Target, a DUF722 domain-containing protein from Lactobacillales: MKKSNFKYIEDLIRKHRYIEQIINKRVNELMAPYREDVDQNIGGSSGGFISNTTEKMALIVSEDLQLKHIKAVDSILTKIIDNLPEEHRKIIELRYWSKRRNITWAWVSMHSCYSERACYKIRDKVVMDIYDQMIEKGLIVQF
Starting binder, a nanobody numbered sequentially along the chain shown: DVQLVESGGGLVQPGGSLRLSCAASESLFFFFNWAWYRQGPGEQRELVAVITPNGSTKYADSVKGRFTISRDNAKNMVYLLMSNLRPEDTAVYYCNRINGSPWGQGTQVTVSS

Predicted complex (target, then binder):
């Protein structure tokens, strides 16, 4: 696995806690402007109304497909993290979802039942399992 | 409600370098493919470079080896490092996500002796 893919998956794990909130906010924003534009265009020209509505529908569908992709990625994270032993999930929580800044794996080790080396092995297994599922489902884009 | 602010353009001599910046107010910034485009006088906007969330990049043949796209997910920033600039690189440069709307104001790059 390339170093950039490893880092990308670690960033996905960091985002996992709040990604559903971000998705819901984005969906609400997209639907609100569509409704307002339709109301304004009803009073205008019928030709302009039809053209503008079609273009806005195409944009909304495009964003919906992208959001489905993001949800599929997040579903993989949920499945893998929820199936971890509690002790393994704890090191993921300490490393990626702590409120503290500059968390090190040494700090994680001190606050868990694992040596620093064991923490790295657990991390690497979690990242690899996520990567393998993403590859299987065609969710990693490479040029 | 996406807002895109390009900056870093200017007047530069042939062979010079510039670093363009793009500030994006996009809550899903991390998940999108981001791109730089450029539009010369009387020309259509053309794709220059793309970067994926996992860091994969692609370049137009005209800029390959001279330009480098990068992103900073913590700051919601996209960058274009332009090296060995040529007069034909003169254009207004825009950033956007792939298939994105609306567009920012762009930043003018002028390469002249």
């Amino acid at each position: 696995m390339k170093k950039s893919n490893f880092k990308y998956i670690e960033d996905l794990i960091r985002k996992h806690r709040y990604i559903e909130q971000i998705i819901n906010k984005r969906v609400n924003e997209l639907m609100a402007p569509y409704r307002e534009d339709v109301d304004q265009n009803i009073g205008g020209s019928s030709g302009g109304f039809i053209s503008n509505t079609t273009e806005k529908m195409a944009l909304i569908v495009s964003e919906d497909l992208q959001l489905k992709h993001i949800k599929a990625v997040d579903s993989i994270l949920t499945k893998i993290i929820d199936n971890l032993p509690e002790e393994h999930r704890k090191i993921i929580e300490l490393r990626y979802w702590s409120k503290r800044r500059n968390i090190t794996w040494a700090w994680v080790s001190m606050h868990s039942c694992y040596s620093e080396r064991a923490c790295y092995k657990i991390r690497d297994k979690v990242v690899m399992d996520i990567y393998d599922q993403m590859i299987e489902k065609g969710l990693i884009v490479q040029f | 409600d996406v807002q895109l602010v390009e900056s870093g353009g200017g007047l530069v001599q042939p062979g010079g370098s510039l670093r363009l910046s793009c500030a994006a107010s996009e809550s899903l910034f991390f998940f999108f493919n981001w791109a730089w485009y450029r539009q010369g006088p009387g020309e259509q906007r053309e794709l220059v470079a793309v970067i994926t969330p996992n860091g994969s990049t692609k370049y137009a043949d005209s800029v390959k080896g001279r330009f480098t796209i990068s992103r900073d997910n913590a700051k919601n920033m996209v960058y274009l490092l332009m090296s060995n600039l040529r007069p034909e690189d003169t254009a207004v440069y825009y950033c956007n996500r792939i298939n994105g709307s609306p567009w920012g104001q762009g930043t003018q790059v002028t390469v002249s002796s």

The site combines two kinds of surface on the target. Its helices offer a greasy patch (Leu12, Ile19, Ile22, Ile70) edged by charged and polar residues (Asp11, Lys15, Arg26, Glu63, Gln66). Its loops add Lys2 near the start of the chain and the stretch from Leu139 to Phe143 at the end.

In the starting design, the binder's CDR1 covers the helices with Leu28, Phe30, Phe31 and Phe32, while Glu26 forms a salt bridge with the target's Arg26. CDR2, from Val50 to Lys58, lies mostly against the target's chain end. In CDR3, Arg97 pairs with the target's Glu63.

All structures and binding effects described here are computational predictions, not measurements. The starting design is the first reference.

### Candidate 1: Leu28 and Pro53

The replacements are leucine 28 to glutamate in CDR1 and proline 53 to isoleucine in CDR2. Leu28 sits against the target's Ile22, Arg26 and Ile70; Pro53 rests on Tyr8. Computed binding goes down by a large margin, and the reference stays. The model finds no reliable placement, so new contacts cannot be read. A charged glutamate probably suits the greasy isoleucines poorly, though the pair cannot be separated.

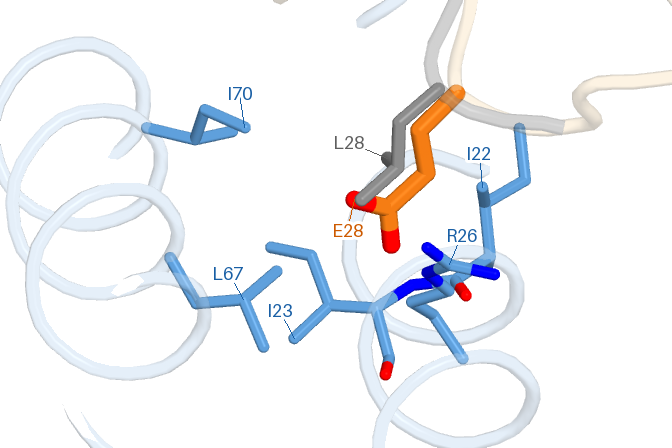
Leucine 28 to glutamate, laid onto the earlier pose, near the target's Ile22, Arg26 and Ile70; old side chain gray, new one orange, target residues blue. The close-ups each come from a single predicted structure, whose polar contacts are dashed; the description keeps to bonds found in a majority of the models.

### Candidate 2: Asn54

Here the replacement is asparagine 54 to tryptophan, in CDR2. Asn54 bonds through its backbone to the target's Ser4, and through its side chain to Asn5 and the backbone of Val141, while also touching Tyr8. The change is computed to be unfavorable, and the reference is kept. With no trustworthy pose, the contacts offer no explanation; loss of the small polar side chain may contribute.

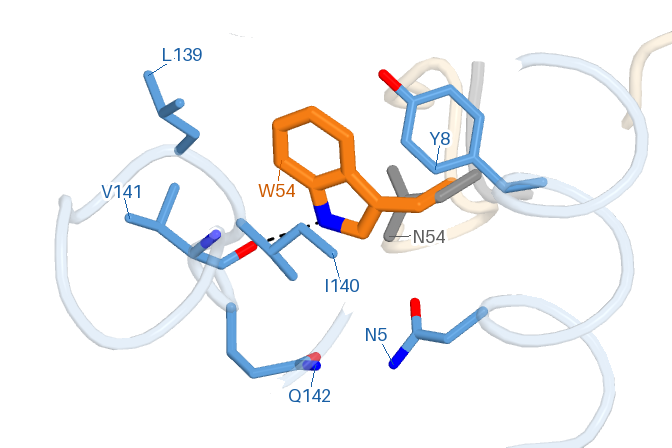
Asparagine 54 to tryptophan, with the target's Asn5, Tyr8 and Val141 among the residues drawn.

### Candidate 3: Ser56

Serine 56 to aspartate adds a negative charge in CDR2. The serine side chain hydrogen-bonds to the backbone of the target's Phe143. Computed binding goes down, and the reference is unchanged. The predicted placement is again too uncertain to show what Asp56 does, so the cause stays open.

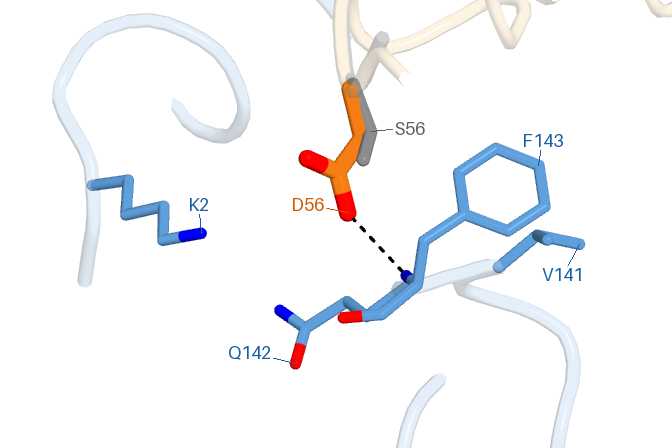
Serine 56 to aspartate, with the target's Lys2, Val141, Gln142 and Phe143.

### Candidate 4: Phe30 and Ser56

Two replacements come together: phenylalanine 30 to leucine in CDR1 and serine 56 to threonine in CDR2. Phe30 lies against the target's Tyr8, Asp11, Leu12 and Lys15; Ser56 bonds to the Phe143 backbone. Computed binding is essentially level, so the reference stays. Leu30 keeps all four contacts of Phe30, whereas Thr56 loses the hydrogen bond and only grazes the chain end. The binder's framework residue Asn73 gains a hydrogen bond to the target's Asp11, which may offset that loss.

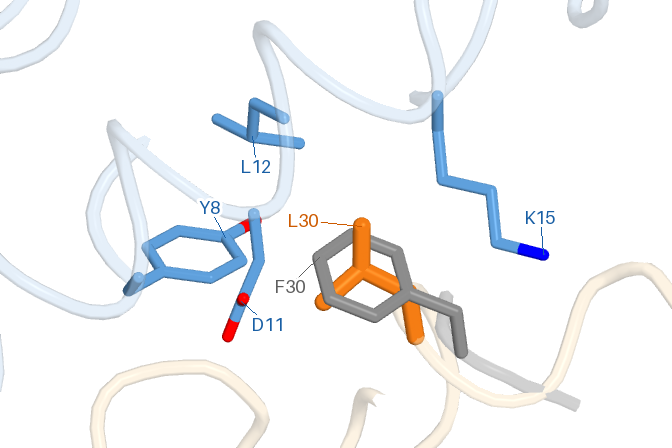
Phenylalanine 30 to leucine, facing the target's Tyr8, Asp11, Leu12 and Lys15.

### Candidate 5: Phe30 and Asn54

Phenylalanine 30 to leucine returns, now with asparagine 54 to tryptophan; the old contacts of both are those described above. This time computed binding goes up, and the design becomes the reference. Leu30 again holds its four neighbors, and Asn73 again reaches Asp11. Trp54 keeps the backbone bond to Ser4 and the side-chain bond to the Val141 backbone, gives up Asn5, and spreads over Tyr8, Leu139, Ile140 and Val141. That broader greasy contact may help, but the gain belongs to the pair: tryptophan alone is unfavorable in candidate 2.

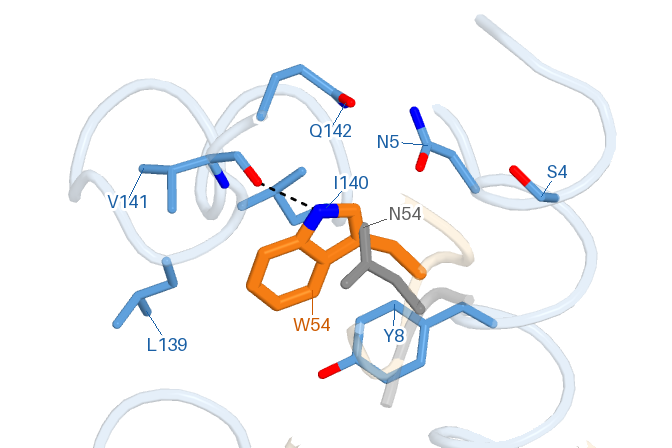
Asparagine 54 to tryptophan, with the target's Ser4, Tyr8 and the stretch from Leu139 to Gln142.

### Candidate 6: Leu30 and Trp54

The replacements are leucine 30 to phenylalanine and tryptophan 54 to histidine. Leu30 touches Tyr8, Asp11, Leu12 and Lys15 on the target, and Trp54 covers Tyr8 and the chain end. Together they are computed to be unfavorable, so neither is carried forward. Phe30 makes the same contacts as Leu30, but Asn73 loses its bond to Asp11. His54 keeps both hydrogen bonds yet no longer touches Leu139. The smaller, more polar ring may cover this greasy stretch less well, though the two effects are not isolated.

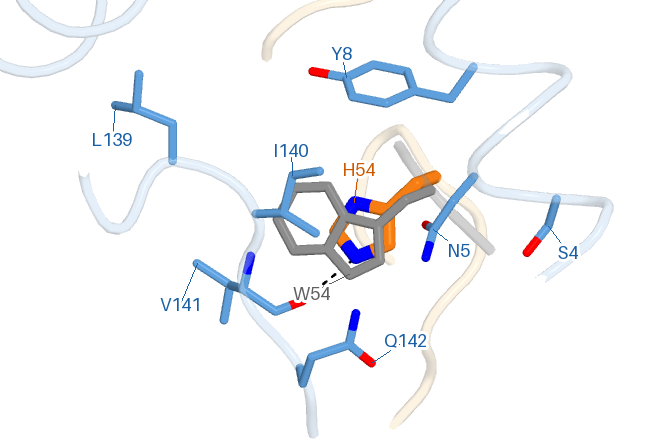
Tryptophan 54 to histidine, beside the target's Ser4, Tyr8, Leu139, Ile140 and Val141.

### Candidate 7: Leu28

Leucine 28 to tyrosine puts a larger, partly polar side chain where leucine meets the target's Ile22, Arg26 and Ile70. Computed binding goes down; the reference holds. Tyr28 gains side-chain hydrogen bonds to the backbones of Ile22 and Arg26 but loses Ile70. Nearby, the binder's Glu26 loses its salt bridge with the target's Arg26, a plausible cost that the new bonds do not repay.

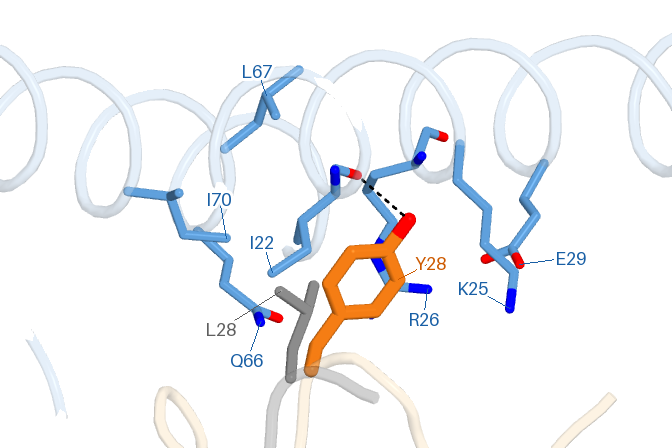
Leucine 28 to tyrosine, among the target's Ile22, Arg26 and Ile70.

### Candidate 8: Thr52

In CDR2, threonine 52 to alanine trims a side chain that rests on the target's Phe143. Computed binding goes up by a large margin, and this design becomes the reference. Ala52 still touches Phe143, while Trp54 loses contact with Leu139. A smaller, nonpolar residue may suit the aromatic ring better, but the listed contacts do not account for so large a gain.

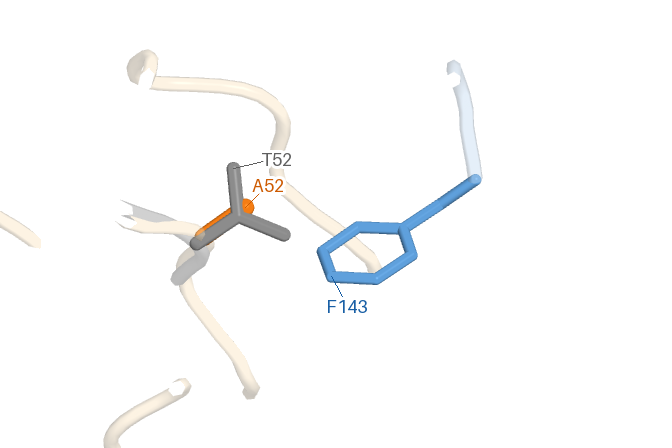
Threonine 52 to alanine, against the target's Phe143.

### Candidate 9: Phe31

Phenylalanine 31 to histidine changes the CDR1 residue that contacts the target's Leu12, Ile19 and Ile70. The replacement is computed to be unfavorable, leaving the reference in place. His31 keeps both isoleucines but loses Leu12, and the binder's Ser27 loses its backbone bond to Lys15. A more polar ring is likely a poorer match for this greasy patch.

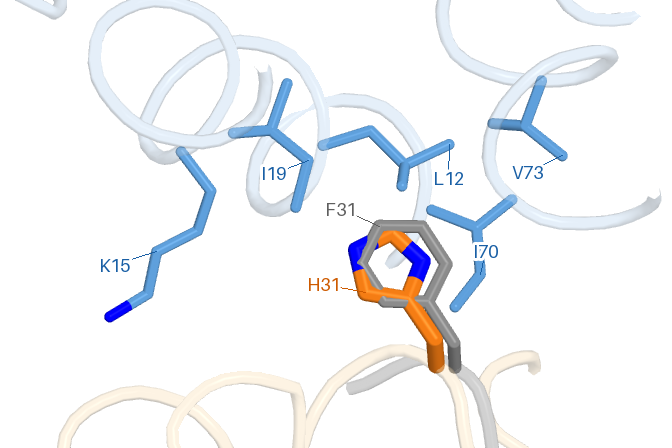
Phenylalanine 31 to histidine, near the target's Leu12, Ile19 and Ile70.

### Candidate 10: Phe31

At the same position, phenylalanine 31 to glycine removes the side chain that meets Leu12, Ile19 and Ile70. Computed binding falls sharply, and the reference remains. No dependable pose emerges. Glycine has no side chain to fill the greasy patch, which probably explains much of the loss.

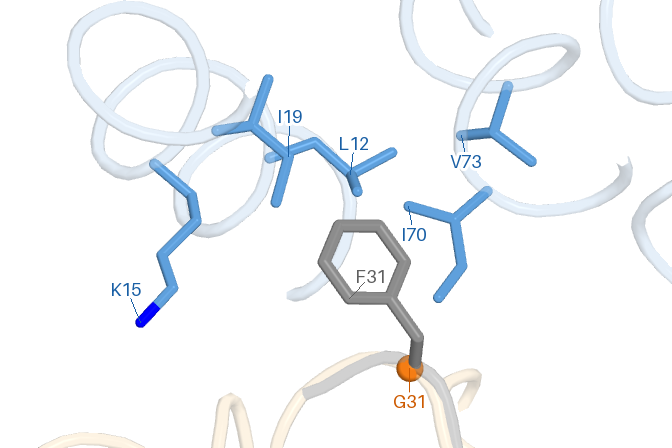
Phenylalanine 31 to glycine, laid onto the earlier pose, with the target's Leu12, Ile19 and Ile70.

### Candidate 11: Asn33 and Ser56

Asparagine 33 to threonine in CDR1 is joined by serine 56 to aspartate in CDR2. Asn33 has only a faint contact with the target's Phe143; Ser56 touches that residue and bonds to its backbone. Computed binding goes up, making this the new reference. Thr33 has no lasting contact with the target. Asp56 keeps the serine's interactions and adds a salt bridge with Lys2, where opposite charges offer a likely reason. Still, the credit is shared, and aspartate alone is unfavorable in the starting design.

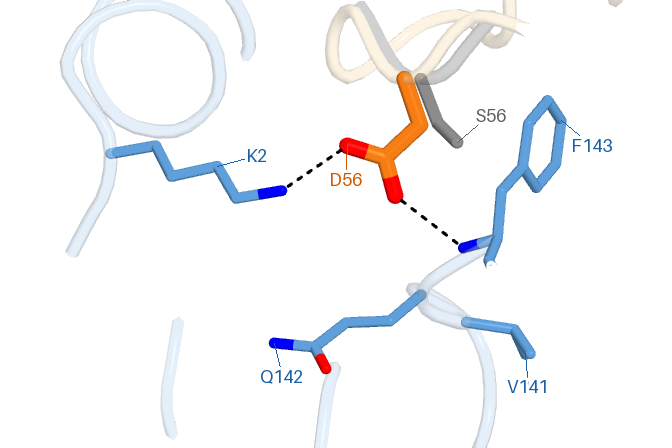
Serine 56 to aspartate, with the target's Lys2 and Phe143.

### Candidate 12: Ala52 and Asp56

The replacements are alanine 52 to tyrosine and aspartate 56 to glycine. Ala52 rests on Phe143; Asp56 holds Lys2 and the Phe143 backbone. The pair is computed to be highly unfavorable, and the reference is retained. The pose is unreliable. Glycine cannot supply the lost charge, and tyrosine may be too bulky, but their shares are unknown.

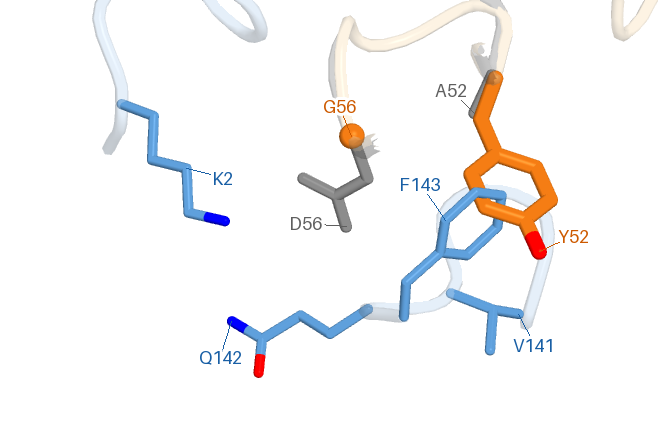
Alanine 52 to tyrosine and aspartate 56 to glycine, laid onto the earlier pose, near the target's Lys2 and Phe143.

### Candidate 13: Phe32 and Asn99

Phenylalanine 32 to asparagine in CDR1 accompanies asparagine 99 to glycine in CDR3. Phe32 only brushes the target's Gln66, and Asn99 has no stable contact. Computed binding goes down, so the reference stands. Asn32 gains a hydrogen bond to Gln66, but salt bridges from the binder's Glu26 to Arg26 and Arg97 to Glu63 disappear. Glu26 now lies near the target's Glu29, a like charge. These losses plausibly outweigh the new bond; neither replacement can be blamed alone.

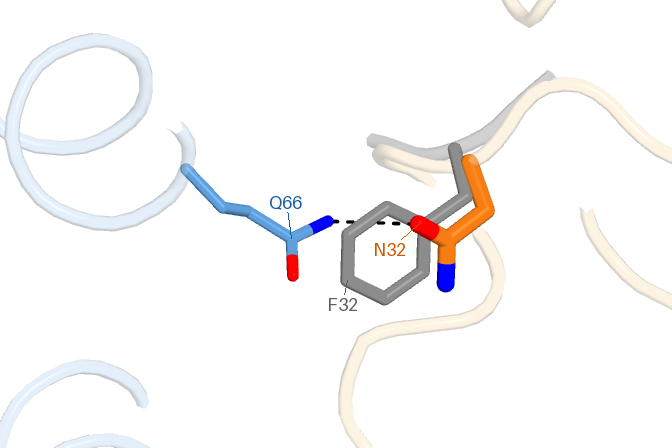
Phenylalanine 32 to asparagine, beside the target's Gln66.

### Candidate 14: Trp54

Tryptophan 54 to asparagine restores the original residue in the current reference. Trp54 covers Tyr8, Ile140 and Val141, with hydrogen bonds to Ser4 and the Val141 backbone. The computed effect is nearly neutral, and the reference keeps its tryptophan. Asn54 retains both bonds and regains one to Asn5, but loses the contact with Ile140. Polar bonding and greasy coverage may roughly balance here.

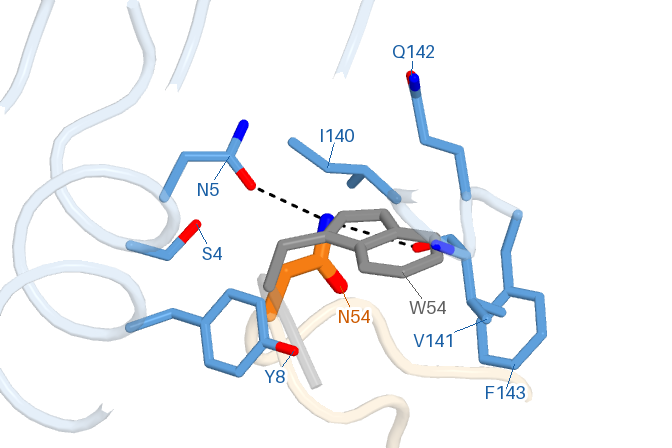
Tryptophan 54 to asparagine, with the target's Ser4, Asn5, Tyr8, Ile140 and Val141.

### Candidate 15: Phe31

Phenylalanine 31 to leucine keeps a greasy side chain but removes the aromatic ring that meets Leu12, Ile19 and Ile70. Computed binding drops by a large margin; the reference is not replaced. The whole pose shifts. Leu31 loses Ile19, Ser27 loses its bond to Lys15, and Arg97 loses one to Gln66. Leucine probably fills the patch less fully than phenylalanine.

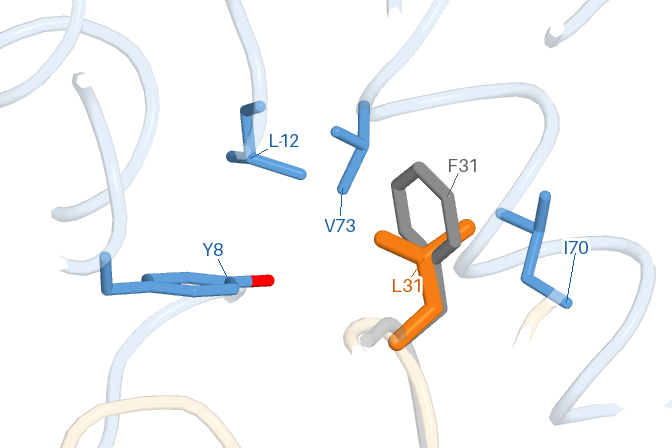
Phenylalanine 31 to leucine, with the old binder laid onto the new pose, near the target's Leu12 and Ile70.

### Candidate 16: Glu26 and Asp56

Glutamate 26 to lysine reverses a charge in CDR1, while aspartate 56 to glutamate lengthens an acidic side chain in CDR2. Glu26 pairs with the target's Arg26; Asp56 pairs with Lys2 and bonds to the Phe143 backbone. The combination is computed to be strongly unfavorable, and the reference remains. No pose is trustworthy. Lysine facing Arg26 would likely be repelled, but the effect of Glu56 cannot be separated.

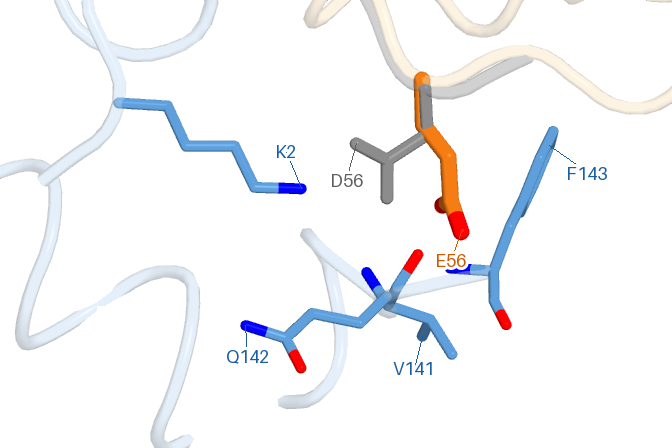
Aspartate 56 to glutamate, laid onto the earlier pose, near the target's Lys2 and Phe143.

### The final design

The best design by prediction is candidate 11, far ahead of the start in computed binding. It carries Leu30, Thr33, Ala52, Trp54 and Asp56: DVQLVESGGGLVQPGGSLRLSCAASESLFLFFTWAWYRQGPGEQRELVAVIAPWGDTKYADSVKGRFTISRDNAKNMVYLLMSNLRPEDTAVYYCNRINGSPWGQGTQVTVSS

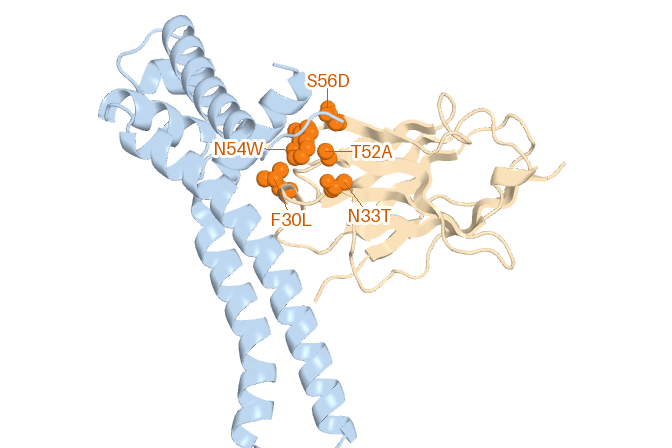
The whole final complex, target pale blue and binder pale orange, with the side chains that differ from the start as orange spheres.

### What this target wants from a binder

The predictions most clearly favor phenylalanine at position 31, against the target's Leu12, Ile19 and Ile70: histidine, glycine and leucine all lower computed binding. Position 28 favors a greasy leucine; tyrosine is unfavorable, as is glutamate when paired with another change. At position 30, leucine and phenylalanine make the same contacts, and neither is tested alone.

Against Phe143, position 52 favors small alanine over threonine; tyrosine fares badly, though only in a pair. Position 54 accepts tryptophan or asparagine in the final setting, but tryptophan's effect depends on the rest of the design. Position 56 favors aspartate near Lys2 in the later design, not in the starting one, and Thr33's share in that gain is unresolved.

Glu26 and Arg97 suit the oppositely charged Arg26 and Glu63 on the target. The predictions advise against shrinking Phe31 or placing charge at position 28, and suggest caution about reversing the charge at position 26 or enlarging position 52.